# Study Guide: A Nanobody Against a RelE/StbE-Family Toxin

The target is an addiction module toxin of the RelE/StbE family, from Actinomycetota.

Target sequence, numbered sequentially from its first residue: MGLLKEVIRLVVRNDEESLAELRRRHRMHELKGNWAGAKECHVANLGDWLCVWQVSDNLAIFLRTGTPDEIFR

Starting nanobody, the first parent sequence, numbered the same way: QVQLVESGGGLVQPGGSLRLSCAASGFTSSPDFLYWVRQAPGKGPEWLSHMDVDDGDTKYTDSVKGRFTISRDNAKNTLYLQMNSLKPDDTAVYYCVAVVVDGKIILYWGQGTQVTVSS

Predicted structure:
């Protein structure tokens, strides 16, 4: 129940420690193509529940959550 | 049910100051994050600042860092943006945005308040 909120807190905090945790525990990476400049991570260890955002001047914005079909469709 | 109402905009000379307010009502629980966003004529929205409601952490975009200050009065459910050293380029409609994380991400937008910086 708190998994998404914990992930979003890390995304919004956007400091070195939070980004390291997103990479290690949530497989964070940069998106390419039509979504270039945005980032994504996996909310849970298993499944296809994603969180997508972009960063402008240290601010996380335009957050989406859902399956790949829900986000990228 | 949920409402965000911005106020405090107006006409101000360059170098001047304004304080914007955003009164929140209708939330069943406190929002998780609060933002200020502005939109100038003919431009896309610019996200200026946010606050994490839980721990009070704040961040600012480079264009306003050092000039604008986001703050909150929890007792009154009111978010503020103190704007100092205003420039003509700061002319825009300013919106507050509340972010609620509840199994999904939900954004609530206010209707905006106009700020005009002009001689």

No laboratory binding measurements support what follows: the structures and the outcomes alike are computed predictions.

## CDR1, CDR2 and CDR3 at the helices

Q: Step 1 makes four edits to the parent sequence, D32G+Y35F in CDR1 and V101I+G103A in CDR3. How does the combination fare?

A: It ranks lower than the parent sequence, which stays in place. In the parent, binder D32 forms a salt bridge with target K5, the Y35 side chain hydrogen-bonds to the backbone of target A60, V101 packs against target L4, K5 and I8, and G103 makes only slight contact with target L4 and W49. The edited complex has no reliable modelled pose, so its new contacts can't be read. Losing the acid opposite K5 and the tyrosine hydroxyl may both matter, but the step can't separate them.

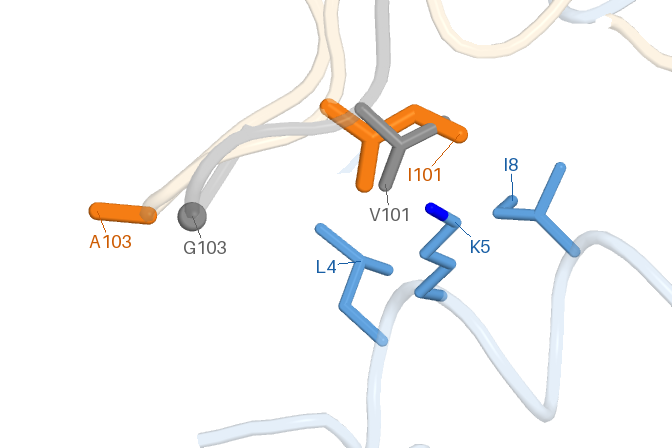
Binder edits V101I+G103A near target L4, K5 and I8, with old side chains in gray, new ones in orange and target residues in blue. Only one of the repeated predictions is pictured each time, with dashes for its possible hydrogen bonds; the text goes by what most predictions agree on, which may be fewer bonds.

Q: Step 2 makes one edit in CDR2, D54L, trading an acid for a greasy side chain. What happens?

A: The variant ranks about level with the parent sequence, so D54 is kept for now. D54 both packs on target R9 and forms a salt bridge with it; L54 keeps the packing and loses the charge pairing. A likely reason for the small effect is that binder D52 also pairs with R9, so the arginine still has an acidic partner.

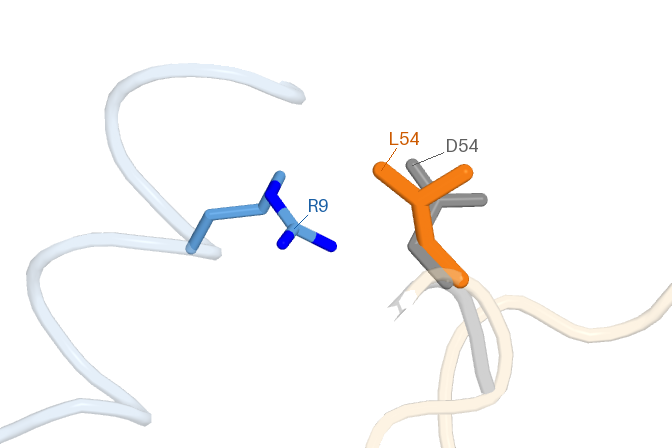
Binder edit D54L beside target R9.

Q: Step 3 pairs H50M in CDR2 with K104M in CDR3. Does the pair help or hurt?

A: It outperforms the parent sequence in silico, and both edits are carried forward. The contacts don't explain why. H50 packs on target V12 and L59, while M50 keeps only V12. At position 104, lysine and methionine alike make just a light contact with target L4 and T65. The gain belongs to the pair, since neither edit is tried alone.

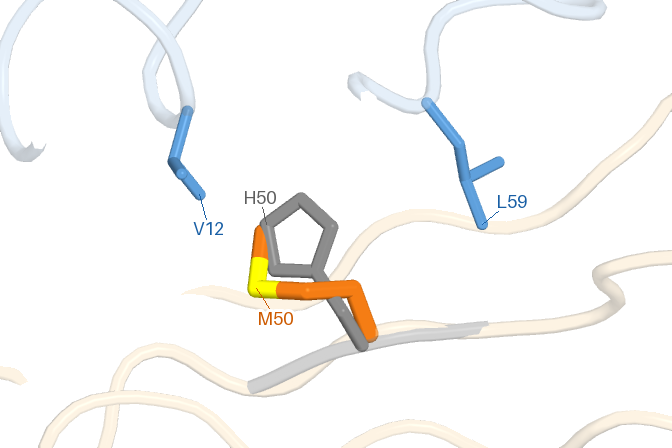
Binder edit H50M near target V12 and L59.

Q: Step 4 returns to CDR1 with a single edit, Y35K. How does a lysine do in place of the tyrosine?

A: It is predicted to impair binding severely, and the parent sequence stands. Y35 hydrogen-bonds through its side chain to the backbone of target A60. The variant has no dependable pose, so K35's own contacts are unknown. The edit replaces an aromatic ring with a flexible, charged chain, which probably suits this largely hydrophobic neighborhood poorly.

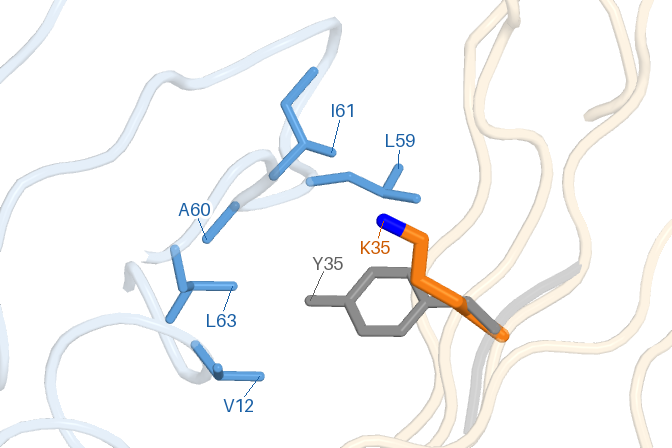
Binder edit Y35K, laid onto the earlier design's pose, near target V12, L59, A60, I61 and L63.

## The charged side chains and their neighbors

Q: Step 5 combines D32E in CDR1, D55E+D57I in CDR2 and G103N in CDR3. Two of these edits only lengthen an acid. What is the result?

A: The group ranks far worse, and none of it is kept. Yet the charge pairs survive: E32 holds target K5 and adds R9, and E55 still bridges target R9 and R13, as D55 does in the parent sequence. I57 loses a slight contact with target R13, while N103 touches L4 and W49 as lightly as G103 did. Elsewhere, K59 gains a hydrogen bond to the backbone of target V12 and I105 gains packing on F62, but W47 loses F62, and D62 loses both its backbone hydrogen bond to target D57 and its packing there. Those losses may contribute, though the contacts alone don't account for so large a drop.

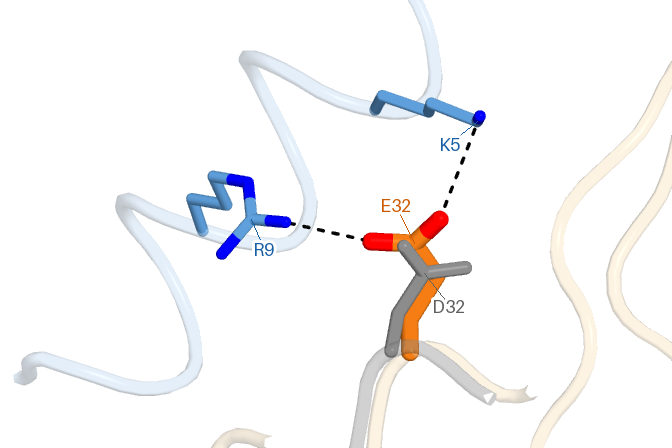
Binder edit D32E near target K5 and R9.

Q: Step 6 tries D32E in CDR1, D52W+K59I in CDR2 and V101I in CDR3. Where does this set land?

A: It underperforms the parent sequence by a wide margin in silico and is dropped. In the parent, D32 pairs with target K5, D52 pairs with target R9, V101 packs on target L4, K5 and I8, and K59 hydrogen-bonds to the backbone of target R13 while packing on R13, N58 and L59. The variant's pose is too uncertain to show what replaces these. Swapping two charged residues, D52 and K59, for hydrophobic ones plausibly costs polar contacts, but the four edits can't be ranked by blame.

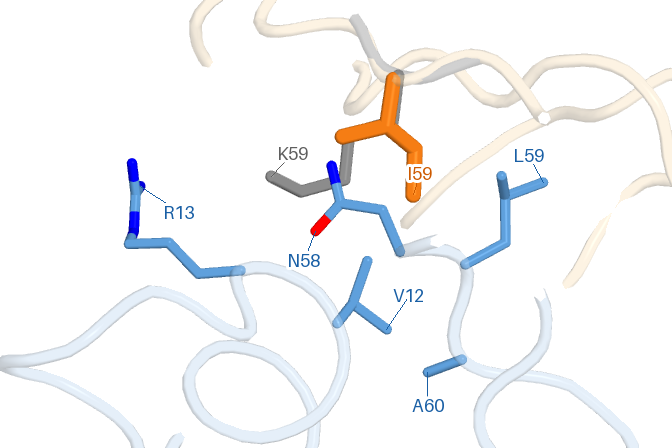
Binder edit K59I, laid onto the earlier design's pose, near target V12, R13, N58, L59 and A60.

Q: Step 7 isolates position 35 in CDR1 again, this time with Y35S. Is a small hydroxyl-bearing side chain enough?

A: No: the edit is predicted to destabilize the complex strongly, and Y35 remains. S35 has no lasting contact with the target, so the hydrogen bond to the backbone of A60 is gone. Nearby, I105 trades target L63 for F62, W47 loses F62, and M50 loses V12. Serine keeps a hydroxyl but not the ring or the reach, and that missing bulk is the likely problem.

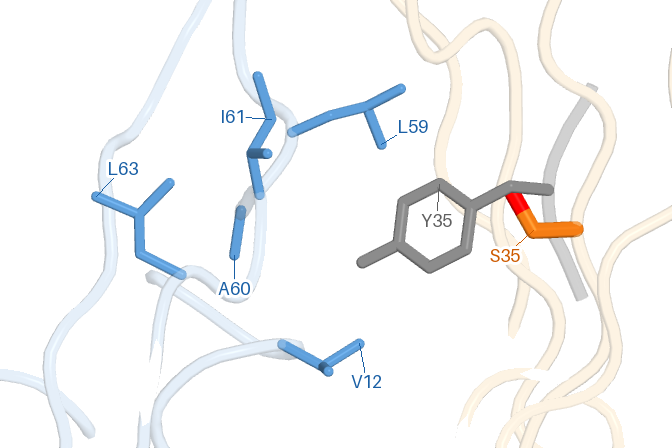
Binder edit Y35S near target V12, L59, A60, I61 and L63.

Q: Step 8 changes D32G+F33Q in CDR1, D57E in CDR2 and I105L in CDR3. What does the mixture do?

A: It ranks far lower than the parent sequence and is set aside. G32 makes no steady contact, so the salt bridge to target K5 disappears. F33 packs on target I8, R9 and V12, whereas Q33 keeps only V12. E57 touches R13 as lightly as D57 did. L105 holds target I8 and T65 but not L63 and R64, while W47 loses F62 and D54 loses its packing on R9. Removing an acid and putting a polar amide in a hydrophobic spot are both plausible causes; the step doesn't isolate either.

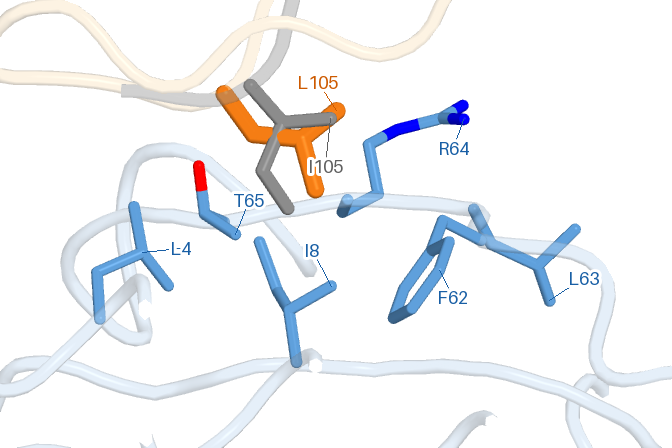
Binder edit I105L, from the four-edit variant, near target L4, I8, F62, L63, R64 and T65.

## CDR3 at the strands, and CDR1 at the helices

Q: Step 9 takes I105L in CDR3 by itself. How does it compare?

A: On its own, the edit is predicted to improve binding, and L105 joins the parent sequence. Isoleucine and leucine pack on the same target residues, I8, L63, R64 and T65, and the one recorded change elsewhere is a loss: D55 no longer bridges target R13, though it keeps R9. The contact list therefore doesn't explain the gain. The two side chains are equally large but branch differently, so a better fit is possible.

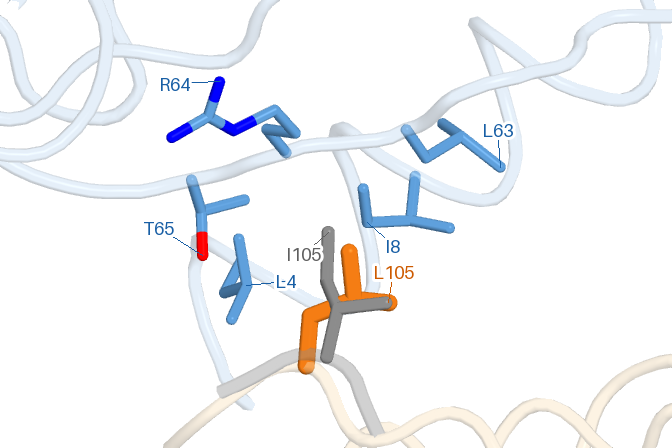
Binder edit I105L, made alone, near target L4, I8, L63, R64 and T65.

Q: Step 10 joins F33I in CDR1 to D55N in CDR2. Does the pair hold up?

A: The pair ranks worse, so F33 and D55 both stay. I33 still packs on target I8 and V12 but gives up R9, and N55 loses the salt bridge that D55 makes with R9. M50 shifts from target V12 to L59, while T61 gains packing on L59 and loses a hydrogen bond to D57. Asparagine carries no charge to offer an arginine, which may be part of the cost, but the effect of F33I can't be separated from it.

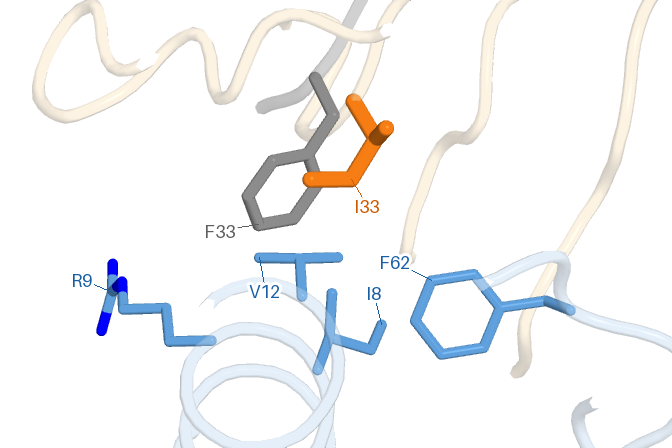
Binder edit F33I near target I8, R9, V12 and F62.

Q: Step 11 enlarges the new CDR3 leucine with L105F. Does an aromatic ring do better here?

A: The phenylalanine underperforms the parent sequence in silico, and L105 is retained. F105 keeps all of leucine's contacts, with target I8, L63, R64 and T65, and adds F62. More contact thus comes with a lower ranking. The ring may simply be too bulky for the space, although the contacts themselves don't show this.

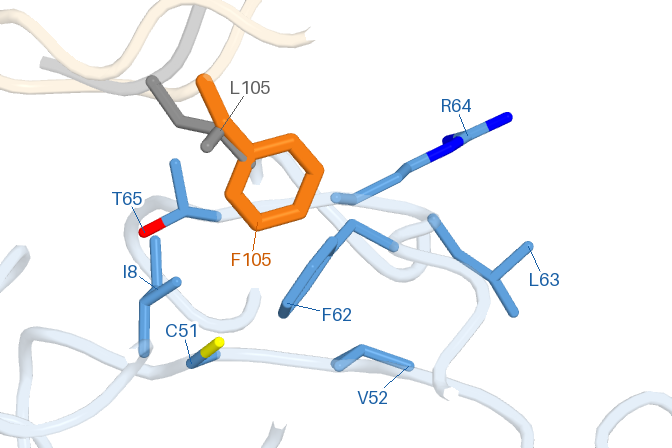
Binder edit L105F near target I8, C51, V52, F62, L63, R64 and T65.

Q: Step 12 rebuilds much of CDR1 with D32Y+F33W+Y35I and adds V101F in CDR3. What becomes of the complex?

A: It is predicted to be heavily destabilized, and the parent sequence is unchanged. At stake are D32's salt bridge with target K5, F33's packing on I8, R9 and V12, Y35's hydrogen bond to the A60 backbone, and V101's packing on L4, K5 and I8. With no trustworthy pose for the variant, their fate is unknown. The set removes an acid facing a lysine and the tyrosine at 35, either of which could hurt.

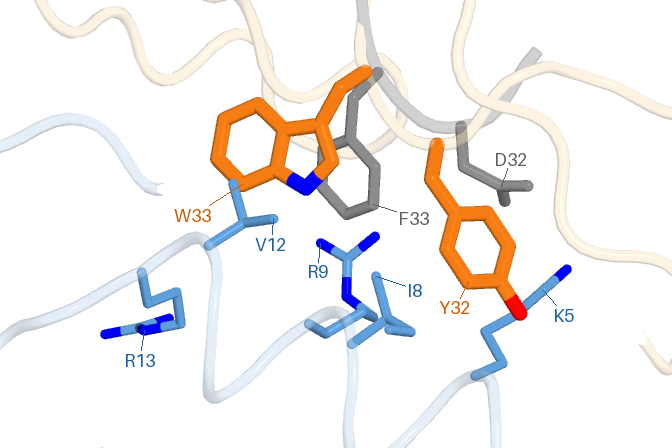
Binder edits D32Y+F33W, laid onto the earlier design's pose, near target K5, I8, R9, V12 and R13.

Q: Step 13 makes two conservative edits, D52E in CDR2 and V101I in CDR3. Is the parent sequence indifferent to them?

A: Not quite: the pair ranks lower and isn't adopted. Yet the contacts look unchanged, with E52 still bridging target R9 and I101 still packing on L4, K5 and I8. Both new side chains are slightly larger, so crowding is one possible reason, but nothing in the contacts confirms it.

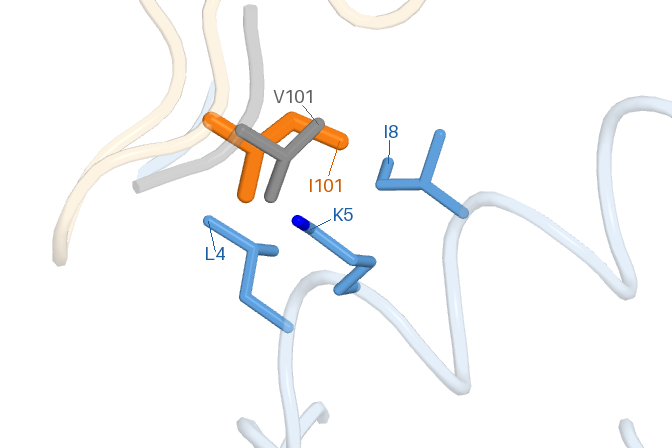
Binder edit V101I near target L4, K5 and I8.

## CDR2 facing R9 and R13

Q: Step 14 rewrites part of CDR2 with D54L+D55E+D57Y and changes M104D in CDR3. How does this version do?

A: It ranks better than the parent sequence, and all four edits are carried forward. L54 keeps its packing on target R9 without D54's salt bridge. E55 bridges both R9 and R13, where D55 held only R9. Y57 packs on R13, where D57 had no steady contact. D104 remains a light contact, now with T65 as well as L4. M50 moves from target V12 to L59, and F33 loses I8. The fuller engagement of R13, by an acid and an aromatic ring, is a plausible reason, but the gain belongs to the group.

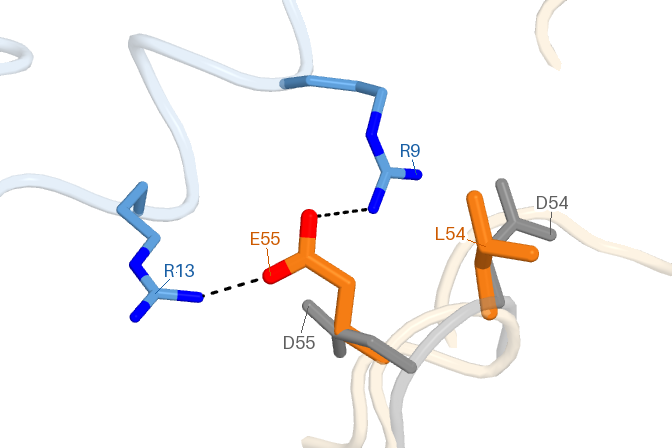
Binder edits D54L+D55E near target R9 and R13.

Q: Step 15 tests M50H+E55G+Y57T in CDR2 with D104K in CDR3. What follows?

A: The variant ranks far worse, and the parent sequence stays. G55 and T57 make no lasting contact, so E55's salt bridges with target R9 and R13 and Y57's packing on R13 all vanish. H50 packs on V12 and L59, against L59 alone for M50, and K104 only grazes L4. F33 regains I8; L105 swaps L63 for F62; P45 loses F62 and K59 loses L59. Removing the acid beside two arginines is a reasonable suspect, but not the only one.

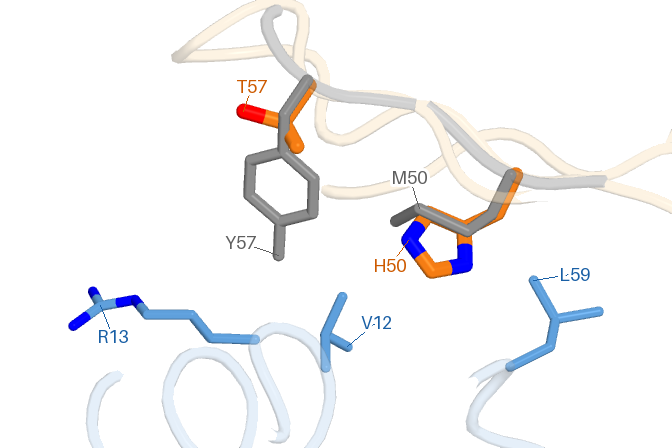
Binder edits M50H+Y57T near target V12, R13 and L59.

Q: Step 16 examines position 57 in CDR2 alone, with Y57I. Can a hydrophobic, non-aromatic side chain stand in?

A: The edit is predicted to impair binding badly, and Y57 is kept. I57 has no steady target contact, so the packing on R13 is lost. That happens despite gains elsewhere: F33 packs on I8, and D104 hydrogen-bonds to T65, while M50 trades L59 for V12. Isoleucine is smaller and lacks the ring that can lie against an arginine, which probably explains the loss.

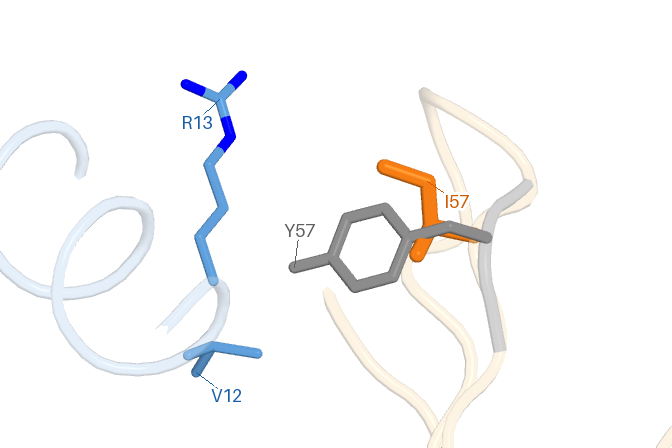
Binder edit Y57I near target V12 and R13.

Q: Step 17 asks the same of histidine, with Y57H. Does a smaller aromatic ring suffice?

A: Histidine also ranks below the parent sequence, though the drop is less severe than with isoleucine. H57 again fails to keep contact with target R13. F33 gains I8, and M50 again exchanges L59 for V12. Being aromatic is evidently not enough in the model; tyrosine's greater size probably matters too.

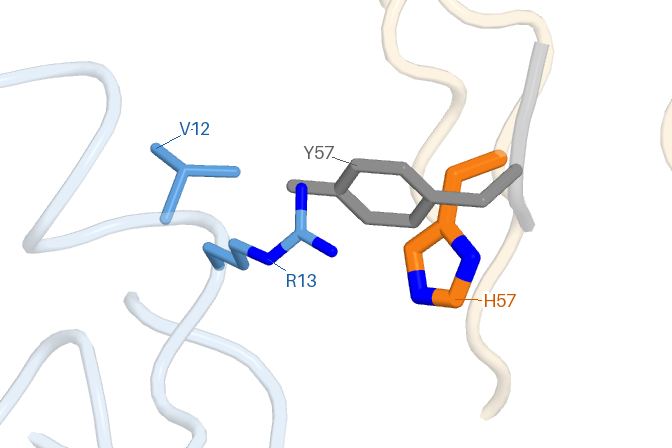
Binder edit Y57H near target V12 and R13.

Q: Step 18 trims two hydrophobic side chains, F33L in CDR1 and L54V in CDR2. What is the effect?

A: The trimmed version underperforms in silico and is not kept. L33 packs on target I8, V12 and F62 but loses R9, and V54 only brushes R9, which L54 packs against. D32 gains packing on K5 and I8, and M50 moves from L59 to V12, while P45 loses F62 and K59 loses L59. Both edits thin the cover over R9, a likely shared cause.

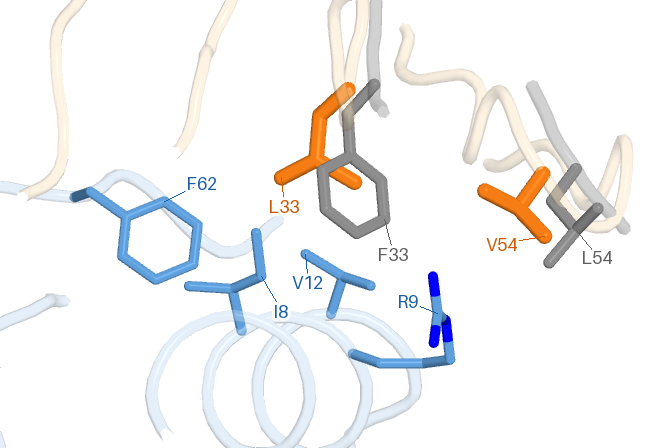
Binder edits F33L+L54V near target I8, R9, V12 and F62.

Q: Step 19 combines D52L+E55R+Y57N in CDR2 with V101Q in CDR3. How does it rank?

A: It ranks far lower, leaving the parent sequence as it was. The contacts at risk are the salt bridges of D52 with target R9 and of E55 with R9 and R13, Y57's packing on R13, and V101's packing on L4, K5 and I8. The variant's pose is too unsure to read. Two acids disappear and a positive charge arrives near two arginines, so repulsion is a sensible inference, though not an isolated one.

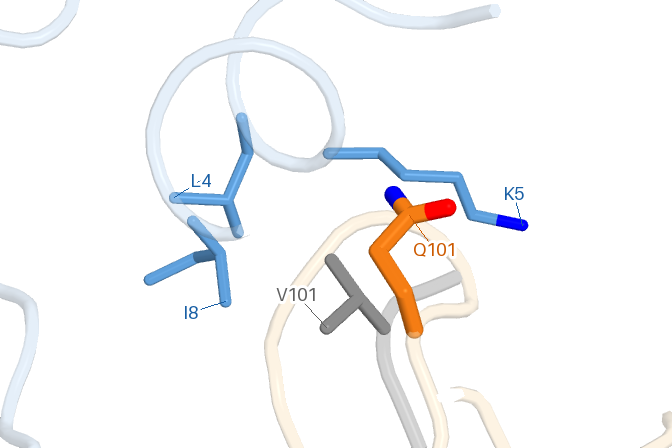
Binder edit V101Q, laid onto the earlier design's pose, near target L4, K5 and I8.

## The whole interface

The overall best is the version from step 14, which ranks far better than the starting design. It carries H50M+D54L+D55E+D57Y+K104D+I105L.

Final sequence: QVQLVESGGGLVQPGGSLRLSCAASGFTSSPDFLYWVRQAPGKGPEWLSMMDVLEGYTKYTDSVKGRFTISRDNAKNTLYLQMNSLKPDDTAVYYCVAVVVDGDLILYWGQGTQVTVSS

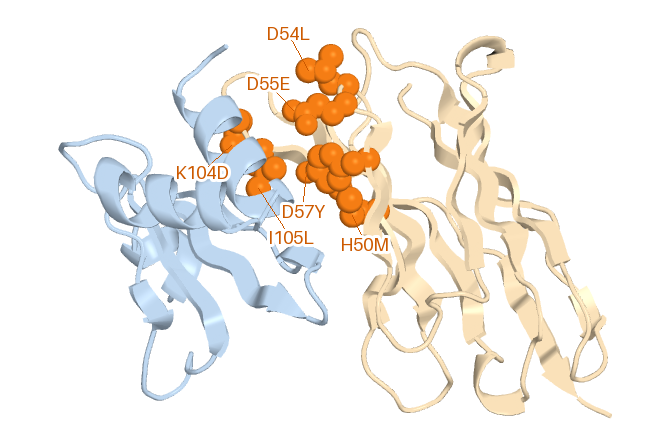
The whole final complex, with the target in pale blue, the binder in pale orange and the side chains that differ from the start as orange spheres.

Q: What does this target want from a binder?

A: The predictions favor acids facing its basic helix residues: D32 toward K5, D52 toward R9, and D or E at 55 toward R9 and R13. Every replacement of D32 or D52 falls in a losing group, even glutamate, so the evidence there is suggestive rather than isolated. At 55, the neutral or basic replacements N, G and R also appear only in losing groups.

The clearest lessons come from single edits. Position 35 favors tyrosine; lysine and serine both fail badly. Position 57 favors tyrosine against R13 over histidine and, still more, isoleucine. Position 105 favors leucine over isoleucine or phenylalanine at the strand surface.

Other preferences are more tentative. Keep F33 over the helices, K59 beside R13, N58 and L59, and the compact V101 near L4, K5 and I8; their replacements lose, but always in company. Position 54 tolerates aspartate or leucine about equally in the one direct test. M50 and D104 arrive in winning groups, so their own contributions are unknown.

What the predictions advise against is positive charge near R9 and R13, lost bulk at 35 or 57, and extra bulk at 105. They also caution against counting contacts as proof: step 11 adds one and still ranks lower.